The target is a DUF6950 domain-containing protein from Rhodobacterales.

Target sequence: MGDVMQDRPEMLLHYLRGVRLRWSGFRPGRVDCANYAHGWYKLVTGTDIRARLGIEYTTLQEGKEALRAKGYRDLAALAASYMPEVDTADAALGDIAALSDGSEIILGIIGGPQVHVLTLAGPSVLSRCKAERVFRP

Starting minibinder sequence: MDELFKEVVKYKGKKLGEEAAKELVRELKEAFIKSASEEMFEEIKNSKNIREKAFAVFFVYDNYKNSQ

The two are predicted to dock like this:
């Protein structure tokens, strides 16, 4: 009895609503693009990657350095170590997308026609055509 | 135009009475008129399945309602 079967789209709506309603500013290490995607990953899988790696940071540069110290060149490499990669043409609702933002790799969540990302201005969307790599939690 | 919203309401609102379903369609349409670009509407309309259409439609709707 204990398991509640949740519809993946409704789970994602609920997750995104929660982030939006609690939005109080971009905070590297707590409220940023990596933690946005990770929160969804943790909800779906029950696995806490942040806890396993023990990564803490308060600036985005510190975060990048900490990731590389753990042997990951970027966030896409981290995602690939925890999730199977799928063809971008096969991306589905709830998948984790990696995409370029200037010279940096950021993470987002596939929501159908859009990728949901967390920016300095808050939760936002991009066309899913911007997804360069896709991983399935 | 109304076809997308009717399709989504049929999928998600199976337990709604006829009048409630019509009202929901109207509310979804209002949300898109007030808060979505034509490009966003076309992307959603062309989604590959009803689950993604419904997600995207209700994402727009939820954002609109919270801005009120």
């Amino acid at each position: 009895m204990g398991d509640v079967m949740q519809d993946r789209p409704e789970m994602l709506l609920h997750y995104l609503r929660g982030v939006r309603l609690r939005w109080s500013g971009f905070r590297p290490g707590r409220v940023d693009c990596a933690n946005y995607a990770h929160g969804w990953y943790k909800l779906v899988t029950g696995t806490d990657i942040r806890a396993r790696l023990g990564i803490e940071y308060t600036t985005l540069q510190e975060g990048k350095e900490a990731l590389r110290a753990k042997g990951y060149r970027d966030l896409a490499a981290l995602a690939a170590s925890y999730m199977p990669e799928v063809d971008t043409a096969d991306a589905a609702l709830g998948d984790i997308a990696a995409l370029s933002d200037g010279s940096e790799i950021i993470l987002g969540i596939i929501g159908g026609p859009q990728v949901h990302v967390l920016t300095l201005a808050g939760p936002s969307v991009l066309s899913r055509c911007k997804a360069e790599r896709v991983f399935r939690p | 135009m109304d076809e997308l919203f009717k399709e989504v309401v049929k999928y998600k609102g199976k337990k709604l009475g006829e009048e409630a379903a019509k009202e929901l369609v109207r509310e979804l349409k209002e949300a898109f008129i007030k808060s979505a670009s034509e490009e966003m509407f076309e992307e959603i309309k062309n989604s590959k399945n009803i689950r993604e259409k419904a997600f995207a439609v209700f994402f727009v709707y939820d954002n609109y309602k919270n801005s009120q």

All structures and binding effects described here come from computation rather than measurement.

## Step 1: I44F

The binder's Ile44, in helix 3, has no contacts to assign, because the starting design has no reliably modelled binding position. Due to I44F, the predicted interaction is undermined. The mutant also lacks a clear position, so contacts cannot explain why. The starting design remains the running best.

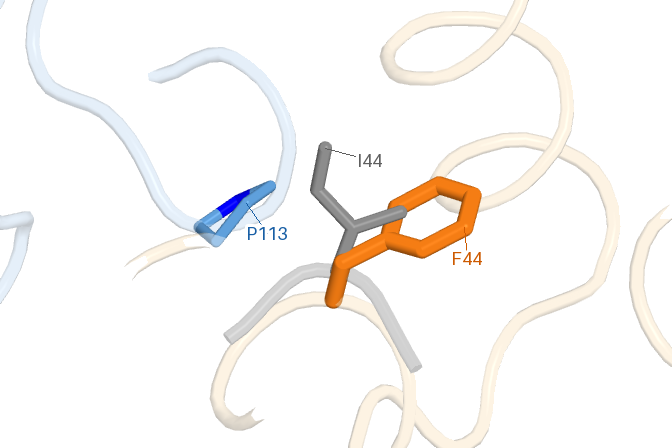
I44F near the target's Pro113, with the old side chain in gray, the new one in orange and target residues in blue. In every panel, a dashed line is a polar contact in that particular model; a bond that most other predictions lack is treated as absent in the text.

## Step 2: E43R/F59W

Glu43 in the binder's helix 3 and Phe59 in helix 4 likewise have no known partners. For E43R/F59W, the predicted outcome is a loss of affinity. Neither the charge reversal nor the larger ring can be singled out, and the placement stays uncertain. Both are dropped.

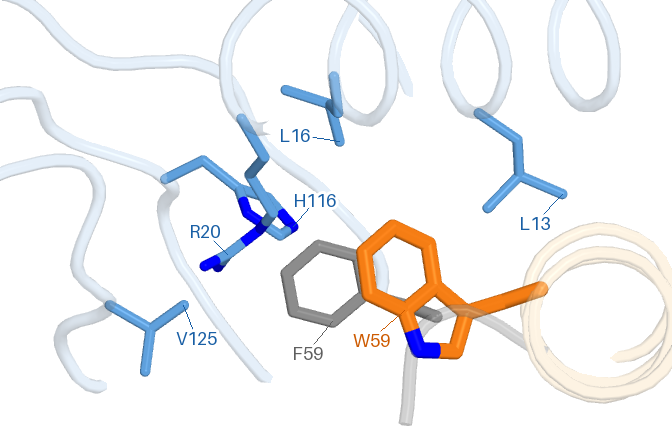
F59W with the target's Leu13, Leu16, Arg20, His116 and Val125.

## Step 3: N66E

The binder's Asn66 lies at the end of helix 4, again without assignable contacts. Predicted affinity after N66E is greatly improved. The binder now takes a well-defined position, with Glu66 forming a salt bridge to the target's Arg20. A carboxylate complements arginine's positive charge as a neutral amide cannot, which probably anchors this end of the helix. This design becomes the running best.

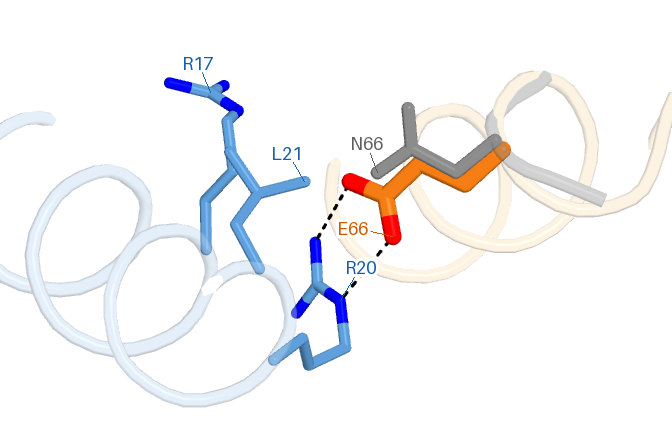
N66E with the target's Arg17, Arg20 and Leu21.

## Step 4: E52D/F59Y

In helix 4, Glu52 rests on the target's Leu93 and pairs with its Arg128, while Phe59 lies against its Leu16, His116 and Val125. E52D/F59Y makes predicted binding stronger. Asp52 sits against the target's Gly112, and Tyr59 keeps the ring's three partners. The binder's Glu43 gains a hydrogen bond to the target's Ser127, though several contacts elsewhere disappear. Tyrosine's hydroxyl may suit the partly polar surface around His116, but either mutation could be responsible. Both are carried forward.

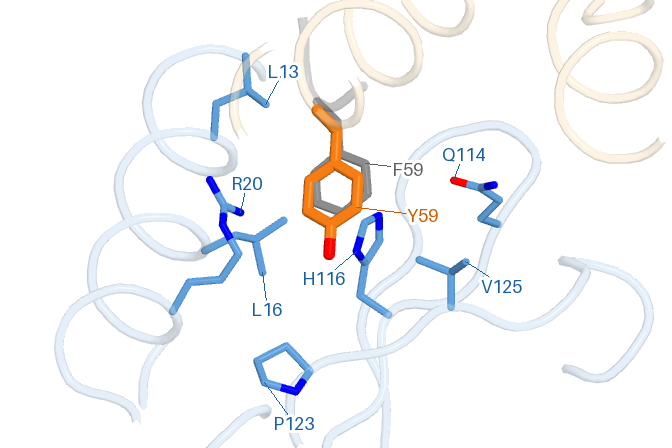
F59Y with the target's Leu16, His116, Val125 and neighboring residues.

## Step 5: D2E

Asp2, in the binder's helix 1, makes no lasting contact with the target. What D2E does, basically, is leave predicted binding as it was. Glu2 keeps the same charge and also stays clear of the interface, which likely accounts for this. The running best is unchanged.

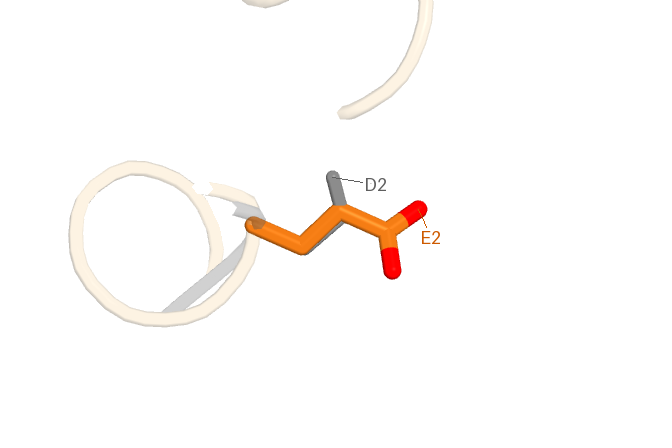
D2E, with no target residue close enough to be drawn.

## Step 6: M40S

Met40 in helix 3 only grazes the target's Gln114 and Val125. With M40S, the modelled interaction is essentially undisturbed. Ser40 hydrogen-bonds to Gln114, and the binder's Tyr59 picks up the target's Leu13. An exposed hydrogen bond competes with water, so it may add little. Met40 stays.

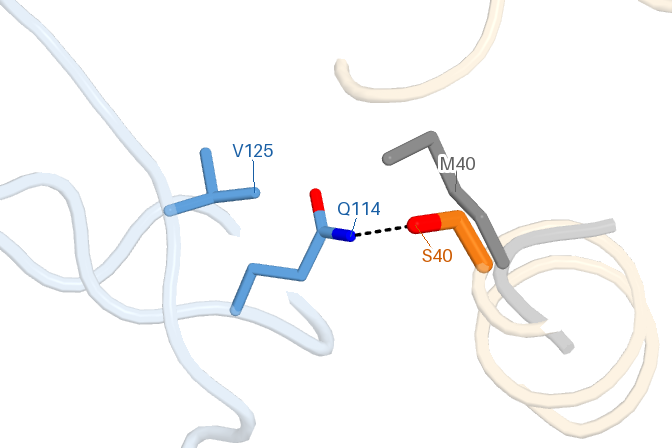
M40S with the target's Gln114 and Val125.

## Step 7: S47I/D52Y/E66Q

The binder's loop residue Ser47 brushes the target's Pro113, Asp52 sits on its Gly112, and Glu66 pairs with its Arg17 and Arg20. The predicted outcome of S47I/D52Y/E66Q is a large loss of affinity. The binder no longer has a dependable placement. Neutralizing position 66 is a plausible cause given step 3, although the two bulkier side chains could also interfere. None is kept.

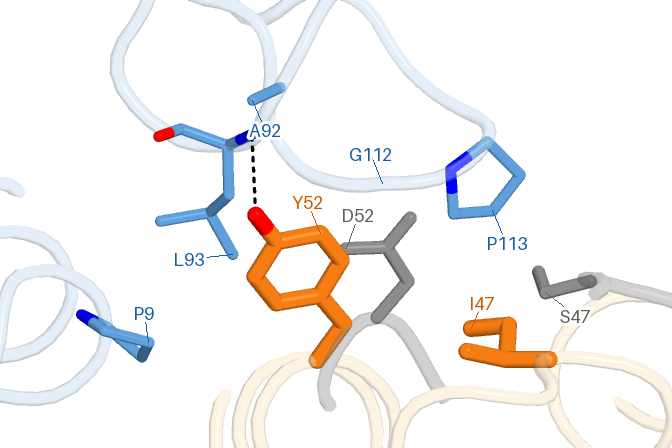
D52Y and S47I with the target's Pro9, Ala92, Leu93, Gly112 and Pro113.

## Step 8: Y59Q

The binder's Tyr59 covers the target's Leu16, His116 and Val125. Expected affinity after Y59Q is sharply reduced, and the model loses its defined binding position. As the only mutation, it shows how much this site matters: a flexible, polar glutamine probably cannot replace a broad ring on this largely hydrophobic patch. Tyr59 is retained.

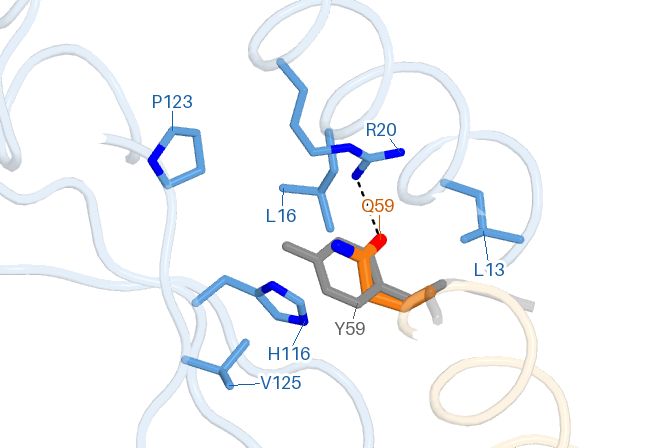
Y59Q with the target's Leu16, His116, Val125 and surrounding residues.

## Step 9: K12E/E43N/S47M

The binder's Lys12 forms a salt bridge with the target's Glu10. Glu43 contacts the target's Pro113 and hydrogen-bonds to its Ser127, while Ser47 skims Pro113. K12E/E43N/S47M makes predicted binding weaker. Glu12 loses its partner and Asn43 hardly reaches Pro113, although Met47 settles against the target's Gly112 and Pro113. The lost polar interactions may outweigh the added packing, especially as position 12 now shares Glu10's charge. All three are discarded.

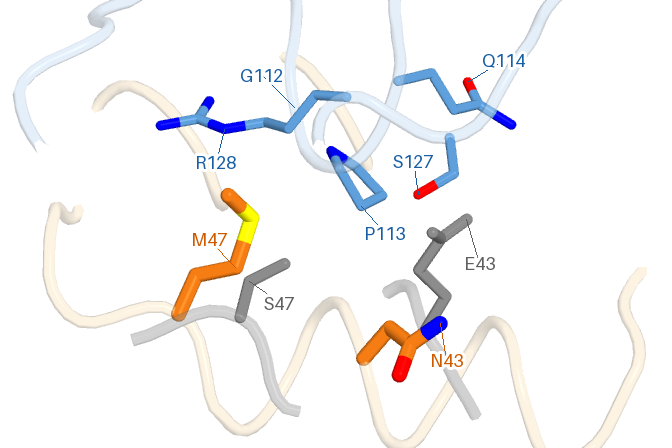
E43N and S47M with the target's Gly112, Pro113, Gln114, Ser127 and Arg128.

## Step 10: E43D/Y59F/E66Q

Here the binder's Glu43 touches the target's Pro113 and Ser127, Tyr59 covers the Leu16 patch, and Glu66 engages Arg17 and Arg20. What E43D/Y59F/E66Q does is greatly reduce predicted binding. Asp43 makes only glancing contact, while Phe59 keeps the ring's partners and adds the target's Leu13. Gln66 hydrogen-bonds to Arg20 and touches the target's Leu21, but forms no salt bridge. The missing charge is a likely contributor, though it is not tested alone. The running best stands.

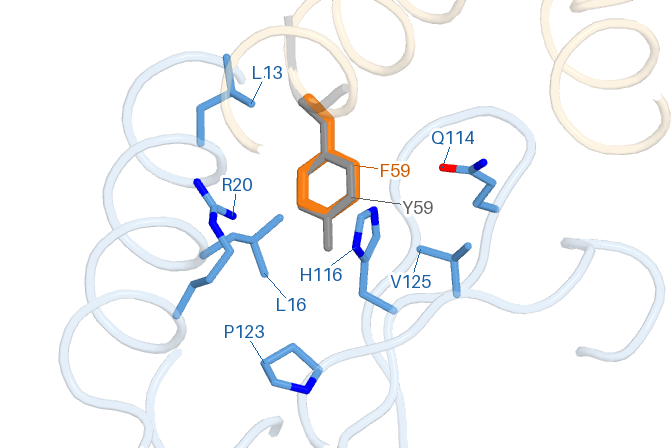
Y59F with the target's Leu13, Leu16, His116, Val125 and nearby residues.

## Step 11: E43D/R51E/F55V

Glu43 still contacts the target's Pro113 and Ser127. In helix 4, Arg51 leans on the target's Pro9, and Phe55 spans its Pro9, Leu12, Leu13, Leu93, Gly111 and His116. Due to E43D/R51E/F55V, the predicted interaction is reinforced. Asp43 loses the hydrogen bond, Glu51 stays on Pro9, and Val55 keeps Pro9, Leu13, Leu93 and Gly111. The binder's Phe58 regains the target's Leu13.

The contacts alone do not explain the gain. A smaller hydrophobic residue might seat the helix better, or an acid at 51 might suit the target's nearby Arg128. All three mutations enter the running best.

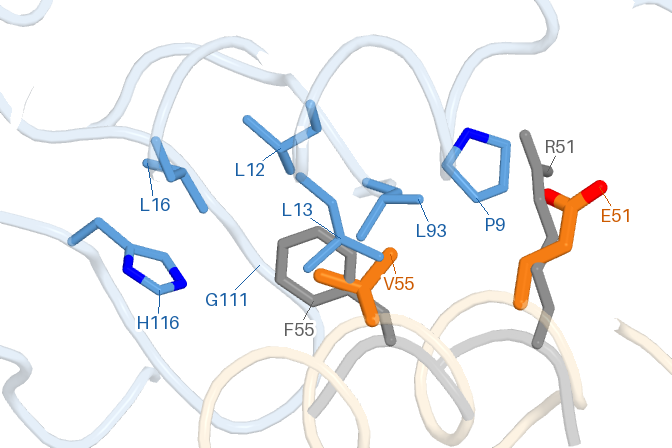
F55V and R51E with the target's Pro9, Leu12, Leu13, Leu16, Leu93, Gly111 and His116.

## Step 12: F58M

Phe58 in helix 4 rests against the target's Leu13. For F58M, the prediction is no real change in affinity. Met58 holds the same contact, suggesting that a nonpolar side chain suffices without a ring. Elsewhere, the binder's Ile44 gains the target's Pro113, and Asp52 loses its salt bridge to Arg128. Phe58 stays.

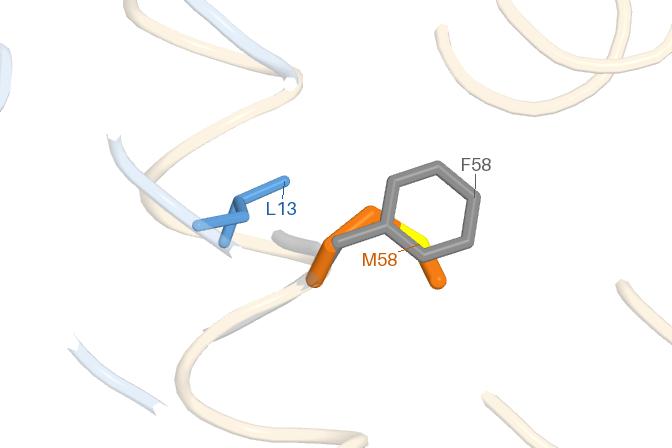
F58M with the target's Leu13.

## Step 13: D52E/V55F/E66Q

The binder's Asp52 contacts the target's Gly112 and Arg128, Val55 occupies the patch around Pro9 and Leu93, and Glu66 pairs with Arg20 while touching Leu21. Computed affinity after D52E/V55F/E66Q is much reduced. Glu52 keeps both partners, and Phe55 adds the target's Leu12, Leu16 and His116. Gln66 trades the salt bridge for a hydrogen bond. Broader packing does not rescue this combination, and the lost charge is again a suspect, as is the larger side chain at 55. Nothing is carried forward.

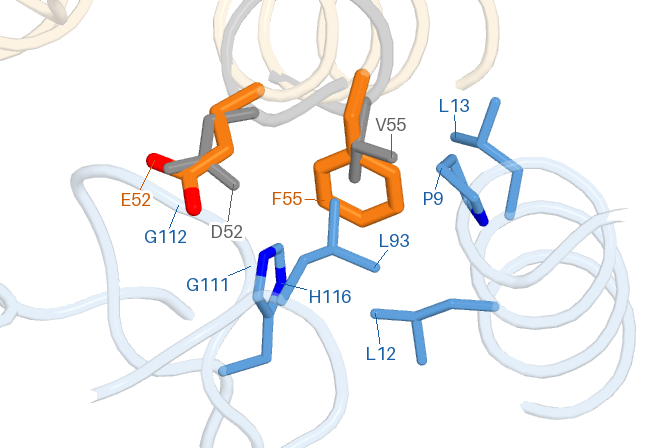
V55F and D52E with the target's Pro9, Leu12, Leu13, Leu93, Gly111, Gly112 and His116.

## Step 14: Y59R/E66F

The binder's Tyr59 lies on the target's Leu16, His116 and Val125, and Glu66 contacts its Arg20 and Leu21. Y59R/E66F makes predicted binding far weaker, leaving no trustworthy placement. It puts a charge on a largely nonpolar patch and removes the acid facing an arginine, either of which could be enough. Both are rejected.

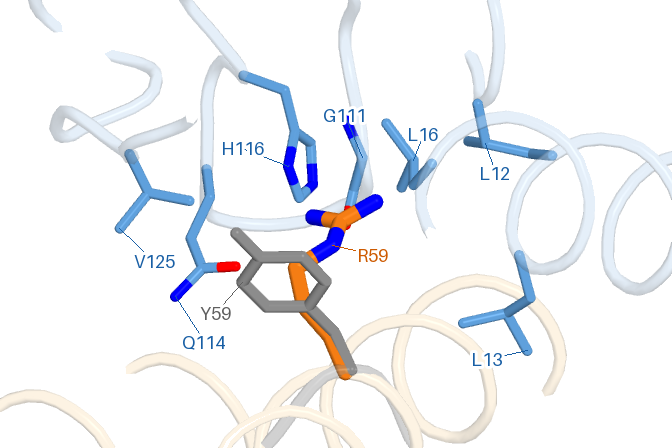
Y59R, laid onto the earlier design's pose, with the target's Leu16, His116, Val125 and their neighbors.

## Step 15: A21K/F32M/D62E

Ala21 and Phe32 in helix 2 have no persistent target contacts, while Asp62 in helix 4 just reaches the target's Leu13 and Arg20. What A21K/F32M/D62E does, basically, is boost predicted binding. Lys21 and Met32 remain off the interface, but Glu62 forms salt bridges with the target's Arg17 and Arg20. Glutamate's extra reach is the likeliest explanation, though the helix 2 mutations could act indirectly. The gain comes despite the binder's Lys48 and Asp52 losing their links to the target's Ala91 and Arg128. All three are kept.

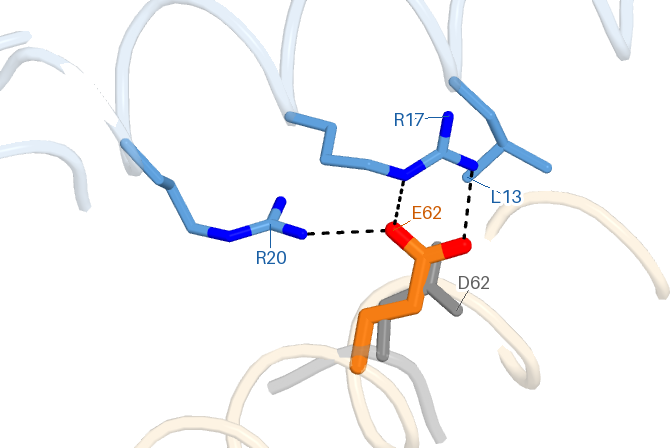
D62E with the target's Leu13, Arg17 and Arg20.

## Step 16: R26K/N63V

Arg26 in helix 2 has no regular target partner, and Asn63 in helix 4 lies against the target's Arg20. Due to R26K/N63V, the modelled interaction is strengthened. Lys26 makes no lasting contact either, and Val63 stays on Arg20. The binder's Lys48 recovers its hydrogen bond to the target's Ala91 backbone, while Tyr59 loses Leu16. Valine may suit the nonpolar stem of the arginine, but its effect is not isolated. Both join the running best.

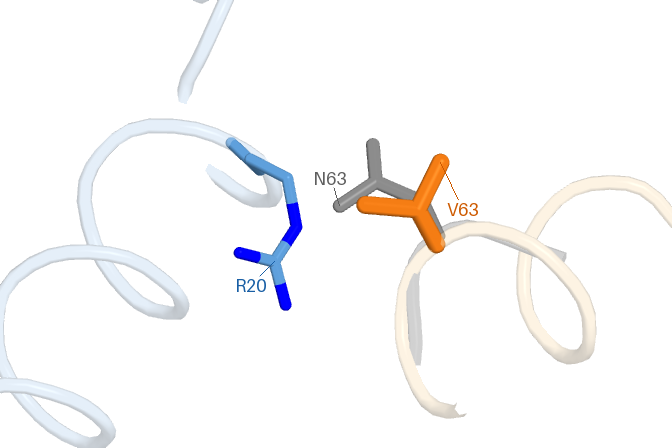
N63V with the target's Arg20.

## Step 17: K12I/E66T

The binder's Lys12 and Glu66 form salt bridges with the target's Glu10 and Arg20, respectively. The predicted outcome of K12I/E66T is a steep loss of affinity. With both charges gone, the binder has no settled position. This suggests that Glu62 cannot make up for the two missing pairs. The running best is unchanged.

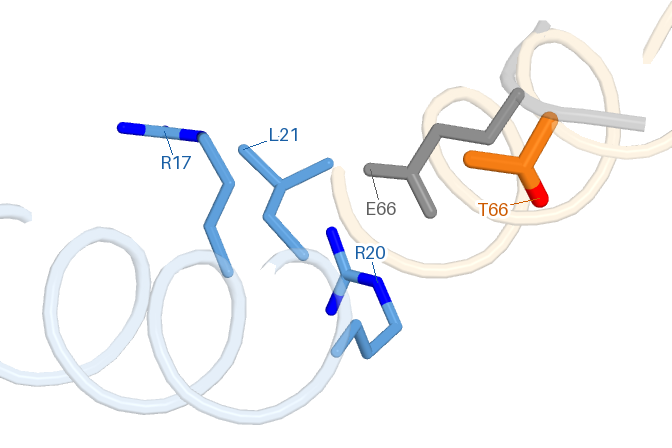
E66T, laid onto the earlier design's pose, with the target's Arg17, Arg20 and Leu21.

## Step 18: I44T/E51V

The binder's Ile44 contacts the target's Pro113, and Glu51 contacts its Pro9. Predicted affinity after I44T/E51V is greatly reduced, and the placement becomes uncertain. Threonine offers less nonpolar surface to the proline, while valine removes a charge and favors helices less than glutamate. Either may contribute, and neither is kept.

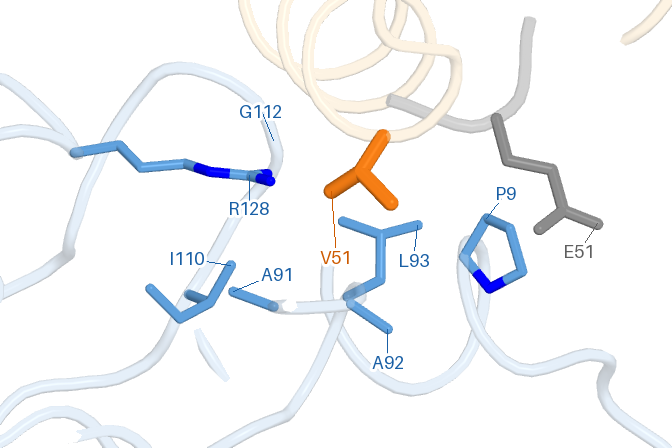
E51V, laid onto the earlier design's pose, with the target's Pro9, Leu93, Arg128 and nearby residues.

## Step 19: F58W

The binder's Phe58 still rests on the target's Leu13. F58W makes predicted binding hardly any different. Trp58 finds no additional partner, and the binder's Lys48 loses its hydrogen bond to the target's Ala91. As with methionine, covering Leu13 seems to be enough. Phe58 is retained.

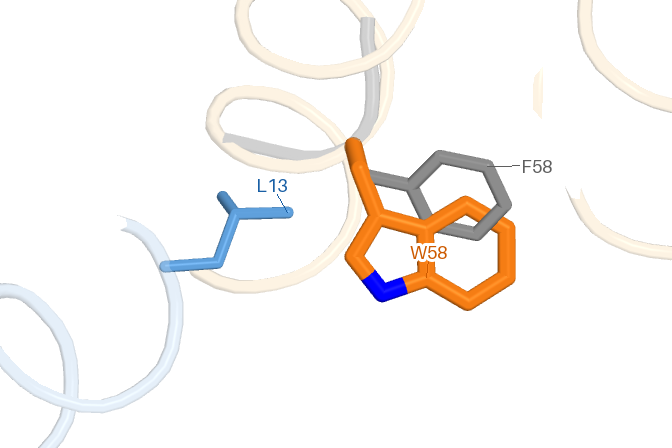
F58W with the target's Leu13.

## The resulting design

The overall best is the design from step 16, carrying A21K/R26K/F32M/E43D/R51E/E52D/F55V/F59Y/D62E/N63V/N66E. It has a well-defined modelled interface and is predicted to bind far better than the start.

Final sequence: MDELFKEVVKYKGKKLGEEAKKELVKELKEAMIKSASEEMFEDIKNSKNIEDKAVAVFYVYEVYKESQ

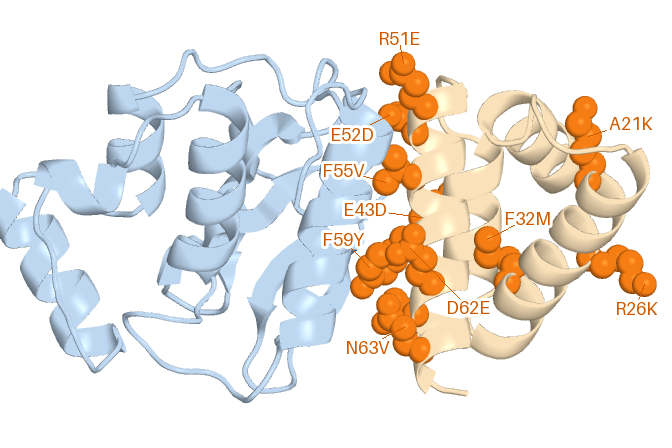
The final complex, with the target in pale blue, the binder in pale orange and side chains that differ from the start as orange spheres.

## What the predictions favor

The predictions favor a binder whose helix 4 pairs acidic residues with a hydrophobic face. Glu66 and Glu62 meet the target's Arg20, with Glu62 also reaching Arg17 and Val63 lying alongside Arg20. Position 66 has the clearest support: glutamate alone brings a large predicted gain, and every combination that removes it fares far worse.

The binder's position 59 favors an aromatic ring, here tyrosine, against the target's Arg20, His116 and Val125. Val55 suits the patch formed by Pro9, Leu13, Leu93 and Gly111, while position 58 accepts phenylalanine, methionine or tryptophan against Leu13. Supporting contacts, less directly tested, pair the binder's Lys12 with the target's Glu10, Asp52 with Arg128, Glu51 with Pro9, Lys48 with the Ala91 backbone, and Ile44 and Ala56 with Pro113.

The predictions argue against neutralizing position 66, replacing the ring at 59 with a flexible polar side chain, or adding bulk simply to make more contacts.